The target is the heat-shock protein Hsp90 from Dialister invisus.

Target sequence: MNEAIVEKVKALIAAPSCYAGLKKIAEEYIAALGSDREKEAGRKLVAELEADVLSIDDVLAFFESDAGEKTFGVKQAAAYAAHAREVKAKGGKWCDCPACAPGREILDRKEELC

Starting nanobody, numbered sequentially along the chain: EVQLVESGGRLVRTGGSLRLSCAASGRTSRFHAIGWFRQAPGKEREVVAAIFRFFGATWHADFVKGRFTISRDNAKNTVYLQMNSLKPEDTAVYYCAAGLGPSLKVEDYDYWGQGTQVTVSS

This is the structural model for those sequences.
């Protein structure tokens, strides 16, 4: 059991911005720790994170799109797009929100979960 | 080459439930959106629900909200549509489609499955 990874997974679960589907998969990973299902749950978490944690350019494009507006509302999508532009302007490659930051850290160490 | 294969369409009675599956293969990392669309006889193809790459965000059309749920299993490259409280008006061919950008418009989806027939009897 990797204590550093577990702490990042717990931070992901606690993030208010964490997508419910990702949160559920992360919770299943925590529940599977120490069991024969742990590696399978880890692979599922990595696969979900790889789909969810994208470049700042991809995040910006989503929140500037009609899909982002219809999914999150015009006001919230604009706020997220403005934040993504700020992150990009400062040289950041990834979204730094409370869910994305620990998600990126987990992905950077994905071999430790598989 | 990208392939999308739907399954699970069948005849069900009004009020019944059904789950459709869309298995994706090929270069699926390029997709920013996977959606379920439907086309009833004599009508235009319309978006039912979509799931986006970003944080697994989902969207459902108002006419299915509360009854249908899109979900995914990225480890299996599969997207699902859980259909509950089915009505005769839900009778259609259901298509899985994938787009390279985030969109809810039929014309922005570049890859399409063959379709699976859902028939809801009274």

Every structure we see is a model, and every effect on binding comes from a calculation rather than an experiment.

## Variant 1

We begin with Phe54Leu + Lys105Val in the nanobody, and computed binding hardly moves. Phe54, in CDR2, rests against a hydrophobic patch formed by the target's Leu54, Val59 and Phe62. Leucine stays on that patch, trading Val59 for Phe63. In CDR3, Lys105 only grazes target Asp66, and valine finds no stable partner, so there seems little to lose. The starting nanobody remains the parent sequence, the one we build on.

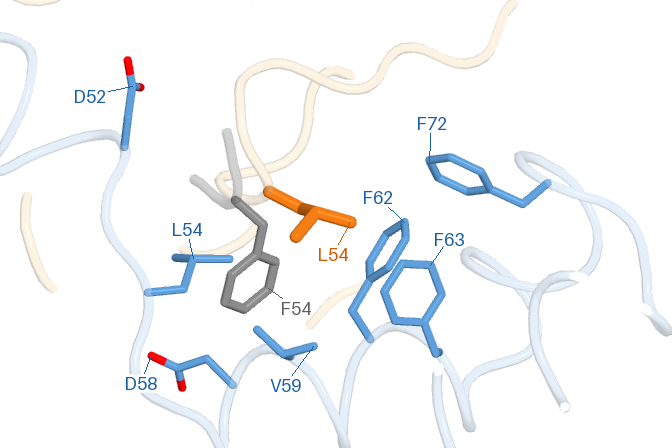
Phe54Leu, with the old side chain in gray, the new one in orange, and target residues including Leu54, Val59 and Phe62 in blue. Here and below, any dashes link polar atoms that lie close in one sampled model; the text follows the consensus of the predictions, so the two can differ.

## Variant 2

With His32Tyr + Phe54His, computed binding again stays about level. His32, in CDR1, lies against target Asp58; tyrosine hydrogen-bonds to that residue's backbone and reaches target Leu54 and Phe62. His54 keeps the phenylalanine's contacts and adds target Phe63, while the nanobody's Phe55 picks up target Cys97. Notice that extra contacts need not improve the prediction. We keep neither mutation.

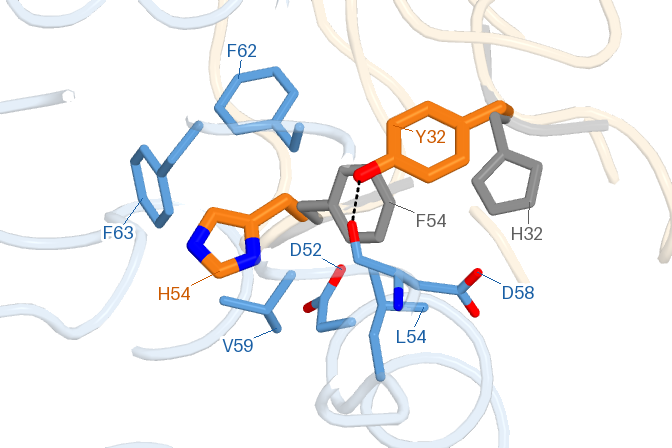
His32Tyr + Phe54His beside target Leu54, Asp58, Phe62 and Phe63.

## Variant 3

Now to CDR3, where Ser103Ile + Leu104Ile sends computed binding down. In the parent sequence, Ser103 brushes target Asp66 and Ala67, and Leu104 sits against target Ala67 and Lys70. The variant cannot be placed reliably on the target, so we have no new contacts to read. Isoleucine branches close to the backbone, and two in a row may distort the loop.

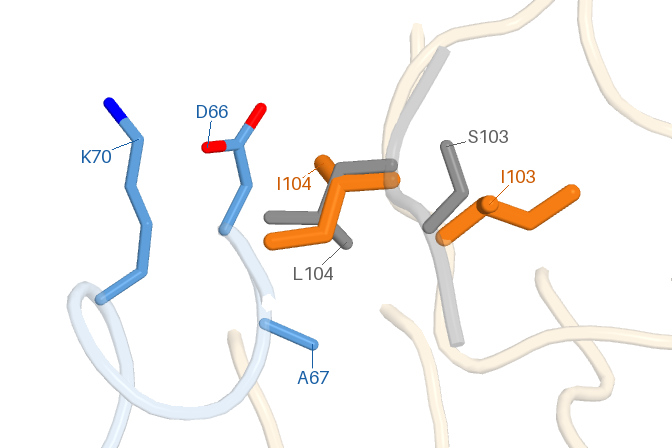
Ser103Ile + Leu104Ile near target Asp66, Ala67 and Lys70.

## Variant 4

Arg53Asp + Leu104Lys also lowers computed binding, and leaves the pose uncertain. Arg53, in CDR2, lightly touches a target stretch that includes Glu50 and Asp52, which could repel an aspartate. Likewise, lysine at 104 brings a positive charge to where leucine meets target Lys70. Either mismatch could be responsible.

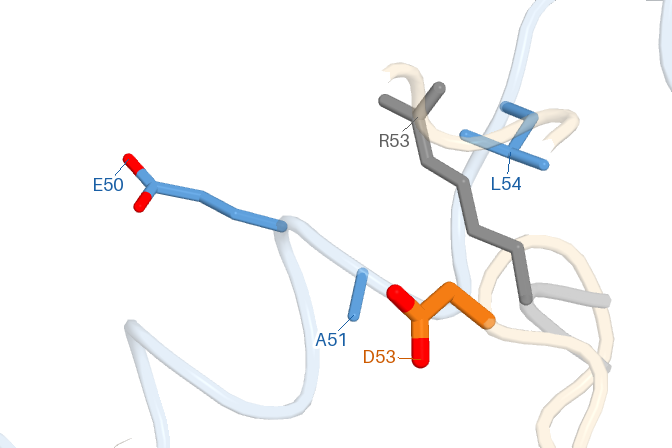
Arg53Asp, laid onto the parent sequence's pose, near target Glu50, Ala51 and Leu54.

## Variant 5

Next is Phe52Met + Arg53Phe in CDR2, and computed binding drops. The Phe52 ring normally lies against target Phe62 and Ala67. We get no trustworthy pose for the variant, but flexible methionine may fill that space less well, and phenylalanine at 53 removes a positive charge beside an acidic surface.

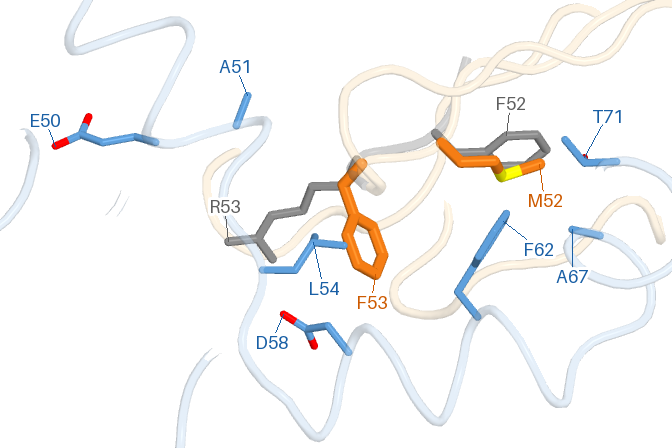
Phe52Met + Arg53Phe with target Glu50, Leu54, Phe62 and Ala67.

## Variant 6

With Phe54Tyr + Val106Glu, computed binding goes up. Tyrosine keeps a ring on target Leu54 and Phe62, and touches Asp58 in place of Val59. Its hydroxyl may suit a hydrophobic patch with a polar rim. Position 106, in CDR3, makes no lasting contact before or after, so tyrosine is the likelier contributor, although we cannot separate the two. Both mutations enter the parent sequence.

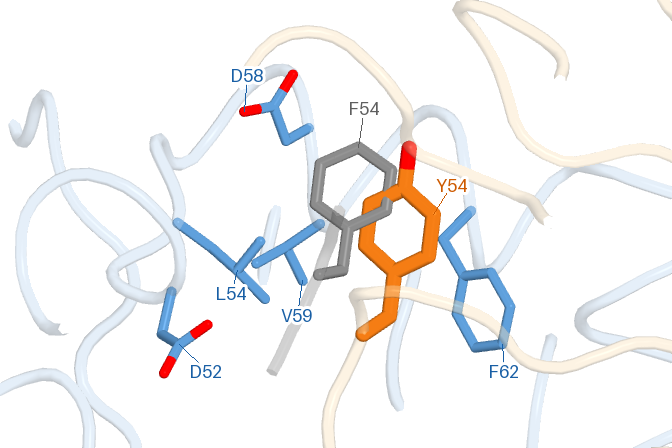
Phe54Tyr among target Leu54, Asp58, Val59 and Phe62.

## Variant 7

His32Lys + Arg53Phe + Phe55Leu + Ser103Trp changes all three CDRs, and computed binding falls sharply. In our updated parent sequence, Arg53 hydrogen-bonds to the backbone of target Glu50 and Ala51, which a phenylalanine side chain cannot do. Also at stake are the contacts of His32 with target Asp58, and of Phe55 with target Phe63, Cys95 and Cys97. Without a dependable pose, we cannot apportion the loss.

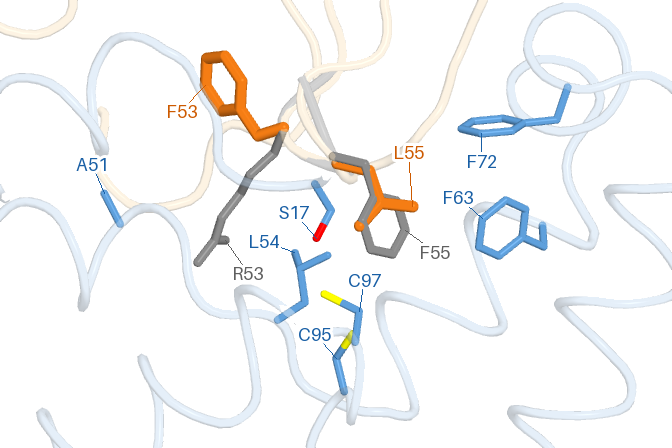
Arg53Phe + Phe55Leu, overlaid on the parent sequence's pose, with target Ala51, Leu54, Phe63 and Cys97.

## Variant 8

Phe52His + Arg53Ile + Gly56Leu + Ser103Gln brings another large drop in computed binding. No clear pose emerges, so we reason from the parent sequence. Histidine puts a more polar ring where Phe52 meets target Phe62, and isoleucine cannot make the arginine's side-chain hydrogen bonds. Gly56 only skims target Tyr19, but CDR2 may need its flexibility.

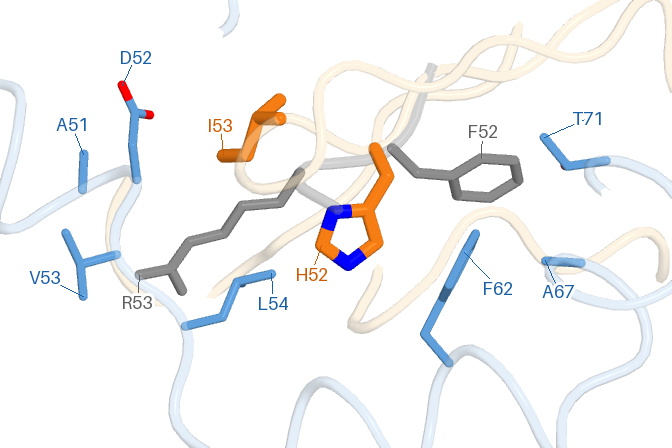
Phe52His + Arg53Ile, superimposed on the parent sequence's pose, near target Ala51, Leu54, Phe62 and Ala67.

## Variant 9

For Arg53Lys + Tyr54Phe, computed binding goes down. Lysine keeps the charge but lacks arginine's branched hydrogen-bonding group, and phenylalanine removes the hydroxyl from the ring lying on target Leu54, Asp58 and Phe62. That may give back the earlier gain, though the variant's placement is too uncertain to show how.

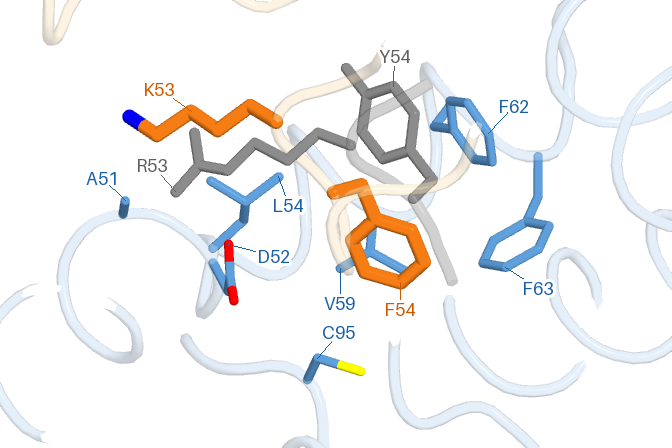
Arg53Lys + Tyr54Phe beside target Ala51, Asp52, Leu54 and Phe62.

## Variant 10

Ala57Phe + Ser103Tyr takes computed binding down a long way. Ala57, in CDR2, sits against target Phe72, while Ser103 just reaches target Asp66 and Ala67. Both small side chains become aromatic rings. Crowding is a reasonable guess, but we have no reliable model of the complex to check it against.

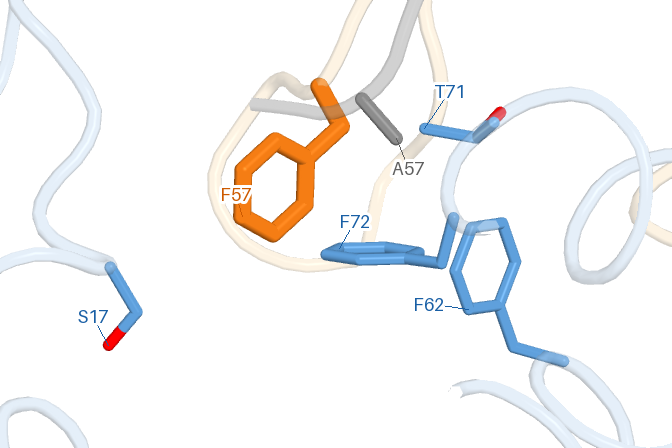
Ala57Phe with target Phe62, Thr71 and Phe72.

## Variant 11

Here we pair Tyr54Phe + Ser103Ile, and computed binding falls steeply. The ring on the target's hydrophobic patch again loses its hydroxyl, and the serine near target Asp66 again becomes bulkier. The pose is unresolved. Each mutation has appeared in an earlier decline, so both are suspects.

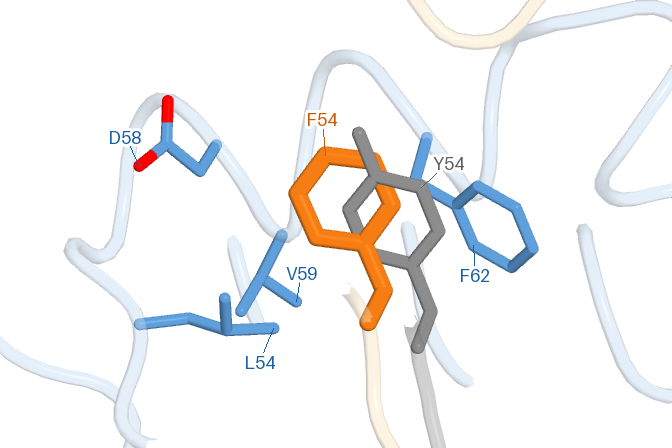
Tyr54Phe against target Leu54, Asp58, Val59 and Phe62.

## Variant 12

With Arg53Leu + Ala57Ile + Ser103Tyr + Lys105Tyr, computed binding is far lower, again without a credible pose. We remove positive charges near target Glu50 and Asp66, and add bulk beside target Phe72 and Ala67. Every replacement of Ser103 so far accompanies a loss, which suggests that even a lightly contacting residue can matter, perhaps for loop shape.

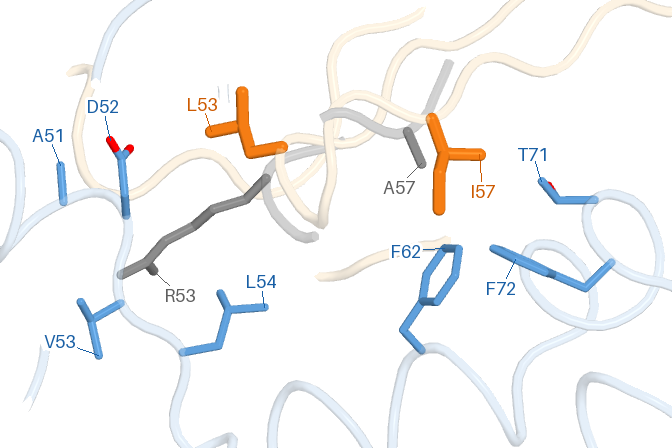
Arg53Leu + Ala57Ile near target Ala51, Leu54, Thr71 and Phe72.

## Variant 13

Arg53Lys + Phe55Leu leaves computed binding essentially unchanged. Lysine stays against target Leu54 but gives up the arginine's hydrogen bonds to the target backbone, so those appear dispensable here. At 55, leucine touches target Cys100 instead of Phe63, Cys95 and Cys97. The pair is tolerated, but we do not carry it forward.

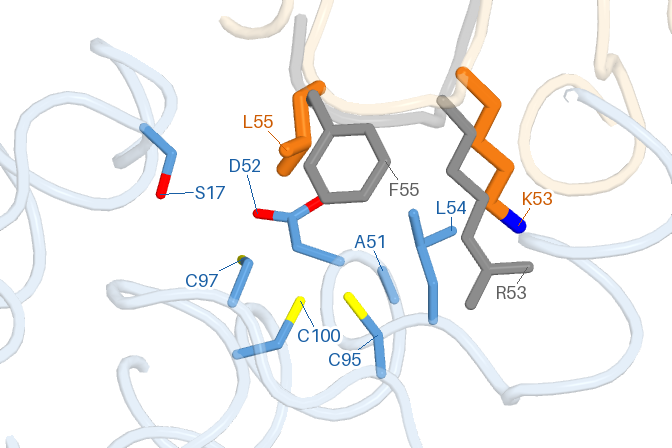
Arg53Lys + Phe55Leu with target Leu54, Cys95, Cys97 and Cys100.

## Variant 14

Now take Arg53Lys + Phe55His: computed binding goes up sharply. Lys53 rests on target Leu54 and forms a salt bridge with Asp58. His55 leaves the phenylalanine's partners for target Ser17 and Leu54, hydrogen-bonding to the Ser17 backbone. Elsewhere, Pro102 gains target Ala61, and Ala57 loses its packing against target Phe72.

This variant differs from the previous one only at 55, so with Lys53 present, histidine clearly outperforms leucine in the prediction. A ring that can both pack and hydrogen-bond plausibly settles the loop where lysine can reach its partner. Both mutations join the parent sequence.

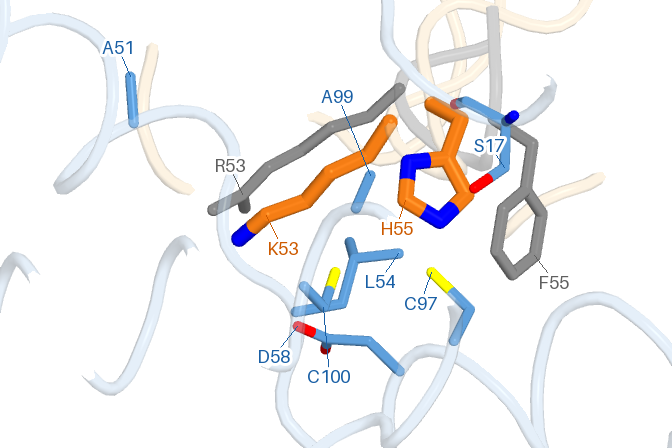
Arg53Lys + Phe55His beside target Ser17, Leu54 and Asp58.

## Variant 15

Phe31Leu + Ile34Thr + Ala57Glu + Lys105His raises computed binding further. Glu57 restores packing on target Phe72, presumably through the carbon part of its side chain. His105 hydrogen-bonds to target Asp66, where lysine simply leans on it. Lys53 also nestles against target Asp58, and Trp59 against target Thr71. The CDR1 positions, 31 and 34, have no persistent contact in either form, though they could act indirectly. We cannot single out one mutation, and all four go into the parent sequence.

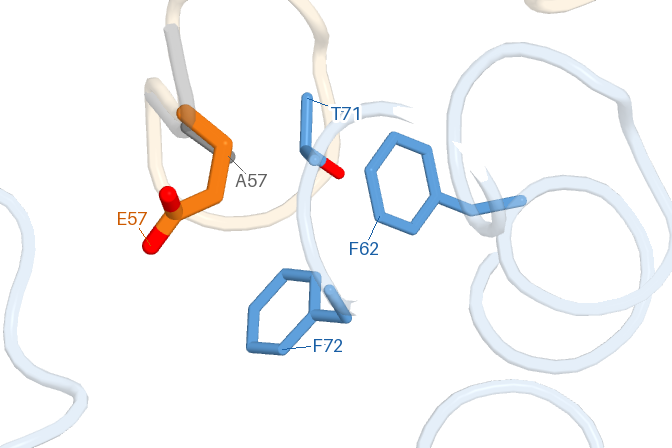
Ala57Glu near target Phe62, Thr71 and Phe72.

## Variant 16

With Tyr54Ser + Glu57Phe + Trp59Met + Leu104Tyr, computed binding drops heavily. By now Tyr54 spans target Leu54, Val59, Phe62, Phe63 and Phe72; serine retains only Phe62, although Phe57 covers part of that surface. Met59 touches target Lys70 instead of Thr71. Tyr104 keeps the leucine's packing but loses its backbone hydrogen bond to target Asp66.

The hydrogen bonds from His55 and His105 disappear too, suggesting a wider shift, which a new salt bridge from framework Arg72 to target Asp52 does not offset. We keep the parent sequence.

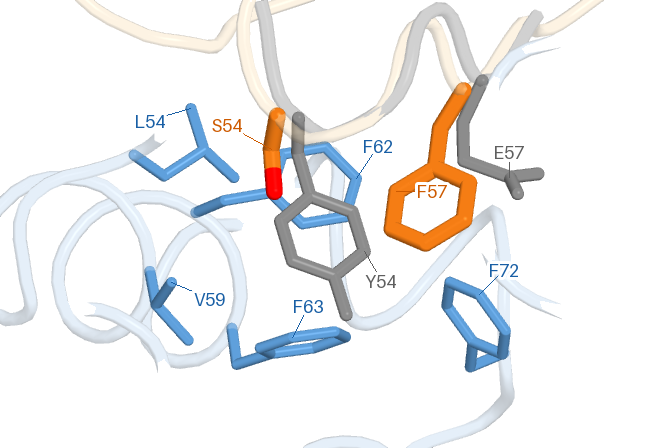
Tyr54Ser + Glu57Phe among target Leu54, Val59, Phe62, Phe63 and Phe72.

## Variant 17

Lys53Arg + Tyr54Phe restores two starting residues, and computed binding goes down by a wide margin. Yet arginine keeps the salt bridge to target Asp58 and adds hydrogen bonds to the backbone of target Ala51 and Val53, while phenylalanine touches the same residues as tyrosine. We lose only some packing, from position 53 on target Asp58 and from Pro102 on target Ala61. The contacts do not explain so large a fall, and neither mutation is kept.

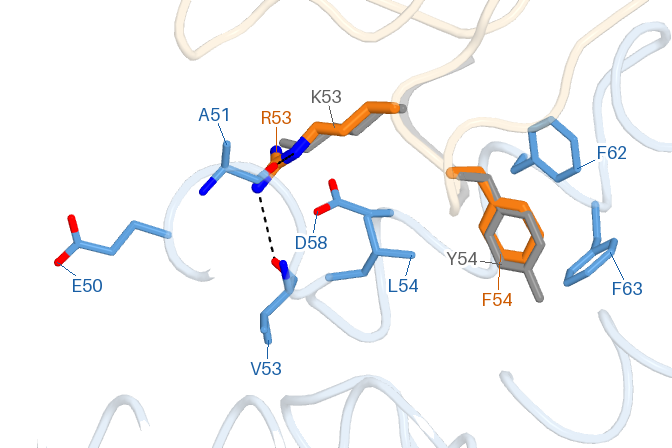
Lys53Arg + Tyr54Phe with target Ala51, Val53, Leu54, Asp58 and Phe62.

## What the predictions favor

Our best design is variant 15, with computed binding far above the start. It carries Phe31Leu + Ile34Thr + Arg53Lys + Phe54Tyr + Phe55His + Ala57Glu + Lys105His + Val106Glu.

Its sequence: EVQLVESGGRLVRTGGSLRLSCAASGRTSRLHATGWFRQAPGKEREVVAAIFKYHGETWHADFVKGRFTISRDNAKNTVYLQMNSLKPEDTAVYYCAAGLGPSLHEEDYDYWGQGTQVTVSS

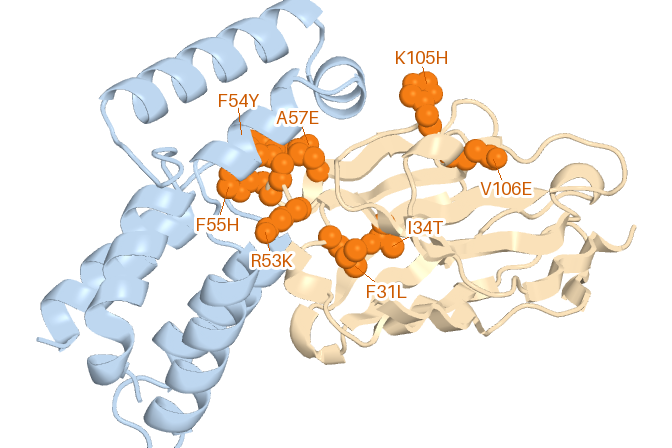
The whole final complex, with the target in pale blue, the nanobody in pale orange, and side chains that differ from the start as orange spheres.

So what does this target want? At the center, the predictions favor aromatic rings in CDR2: Phe52 on target Phe62 and Ala67, and Tyr54 across the hydrophobic patch. Around them, they favor polar partners: Lys53 and His32 for target Asp58, His55 for the backbone of target Ser17, and His105 for target Asp66. Glu57 and Trp59 cover target Phe72 and Thr71, while Pro102 and Leu104 lay nonpolar side chains along the target from Ala61 to Lys70. Even the framework takes part, with Asn74 hydrogen-bonding to target Glu48 and Asp52.

In the nanobody, the predictions argue against acidic or hydrophobic residues at 53, bulky hydrophobic ones at 57, larger replacements for Ser103, and giving up Phe52, Tyr54 or Leu104. Those warnings come from combined mutations, so treat them as trends. The pattern they favor is an aromatic center surrounded by well-placed polar side chains.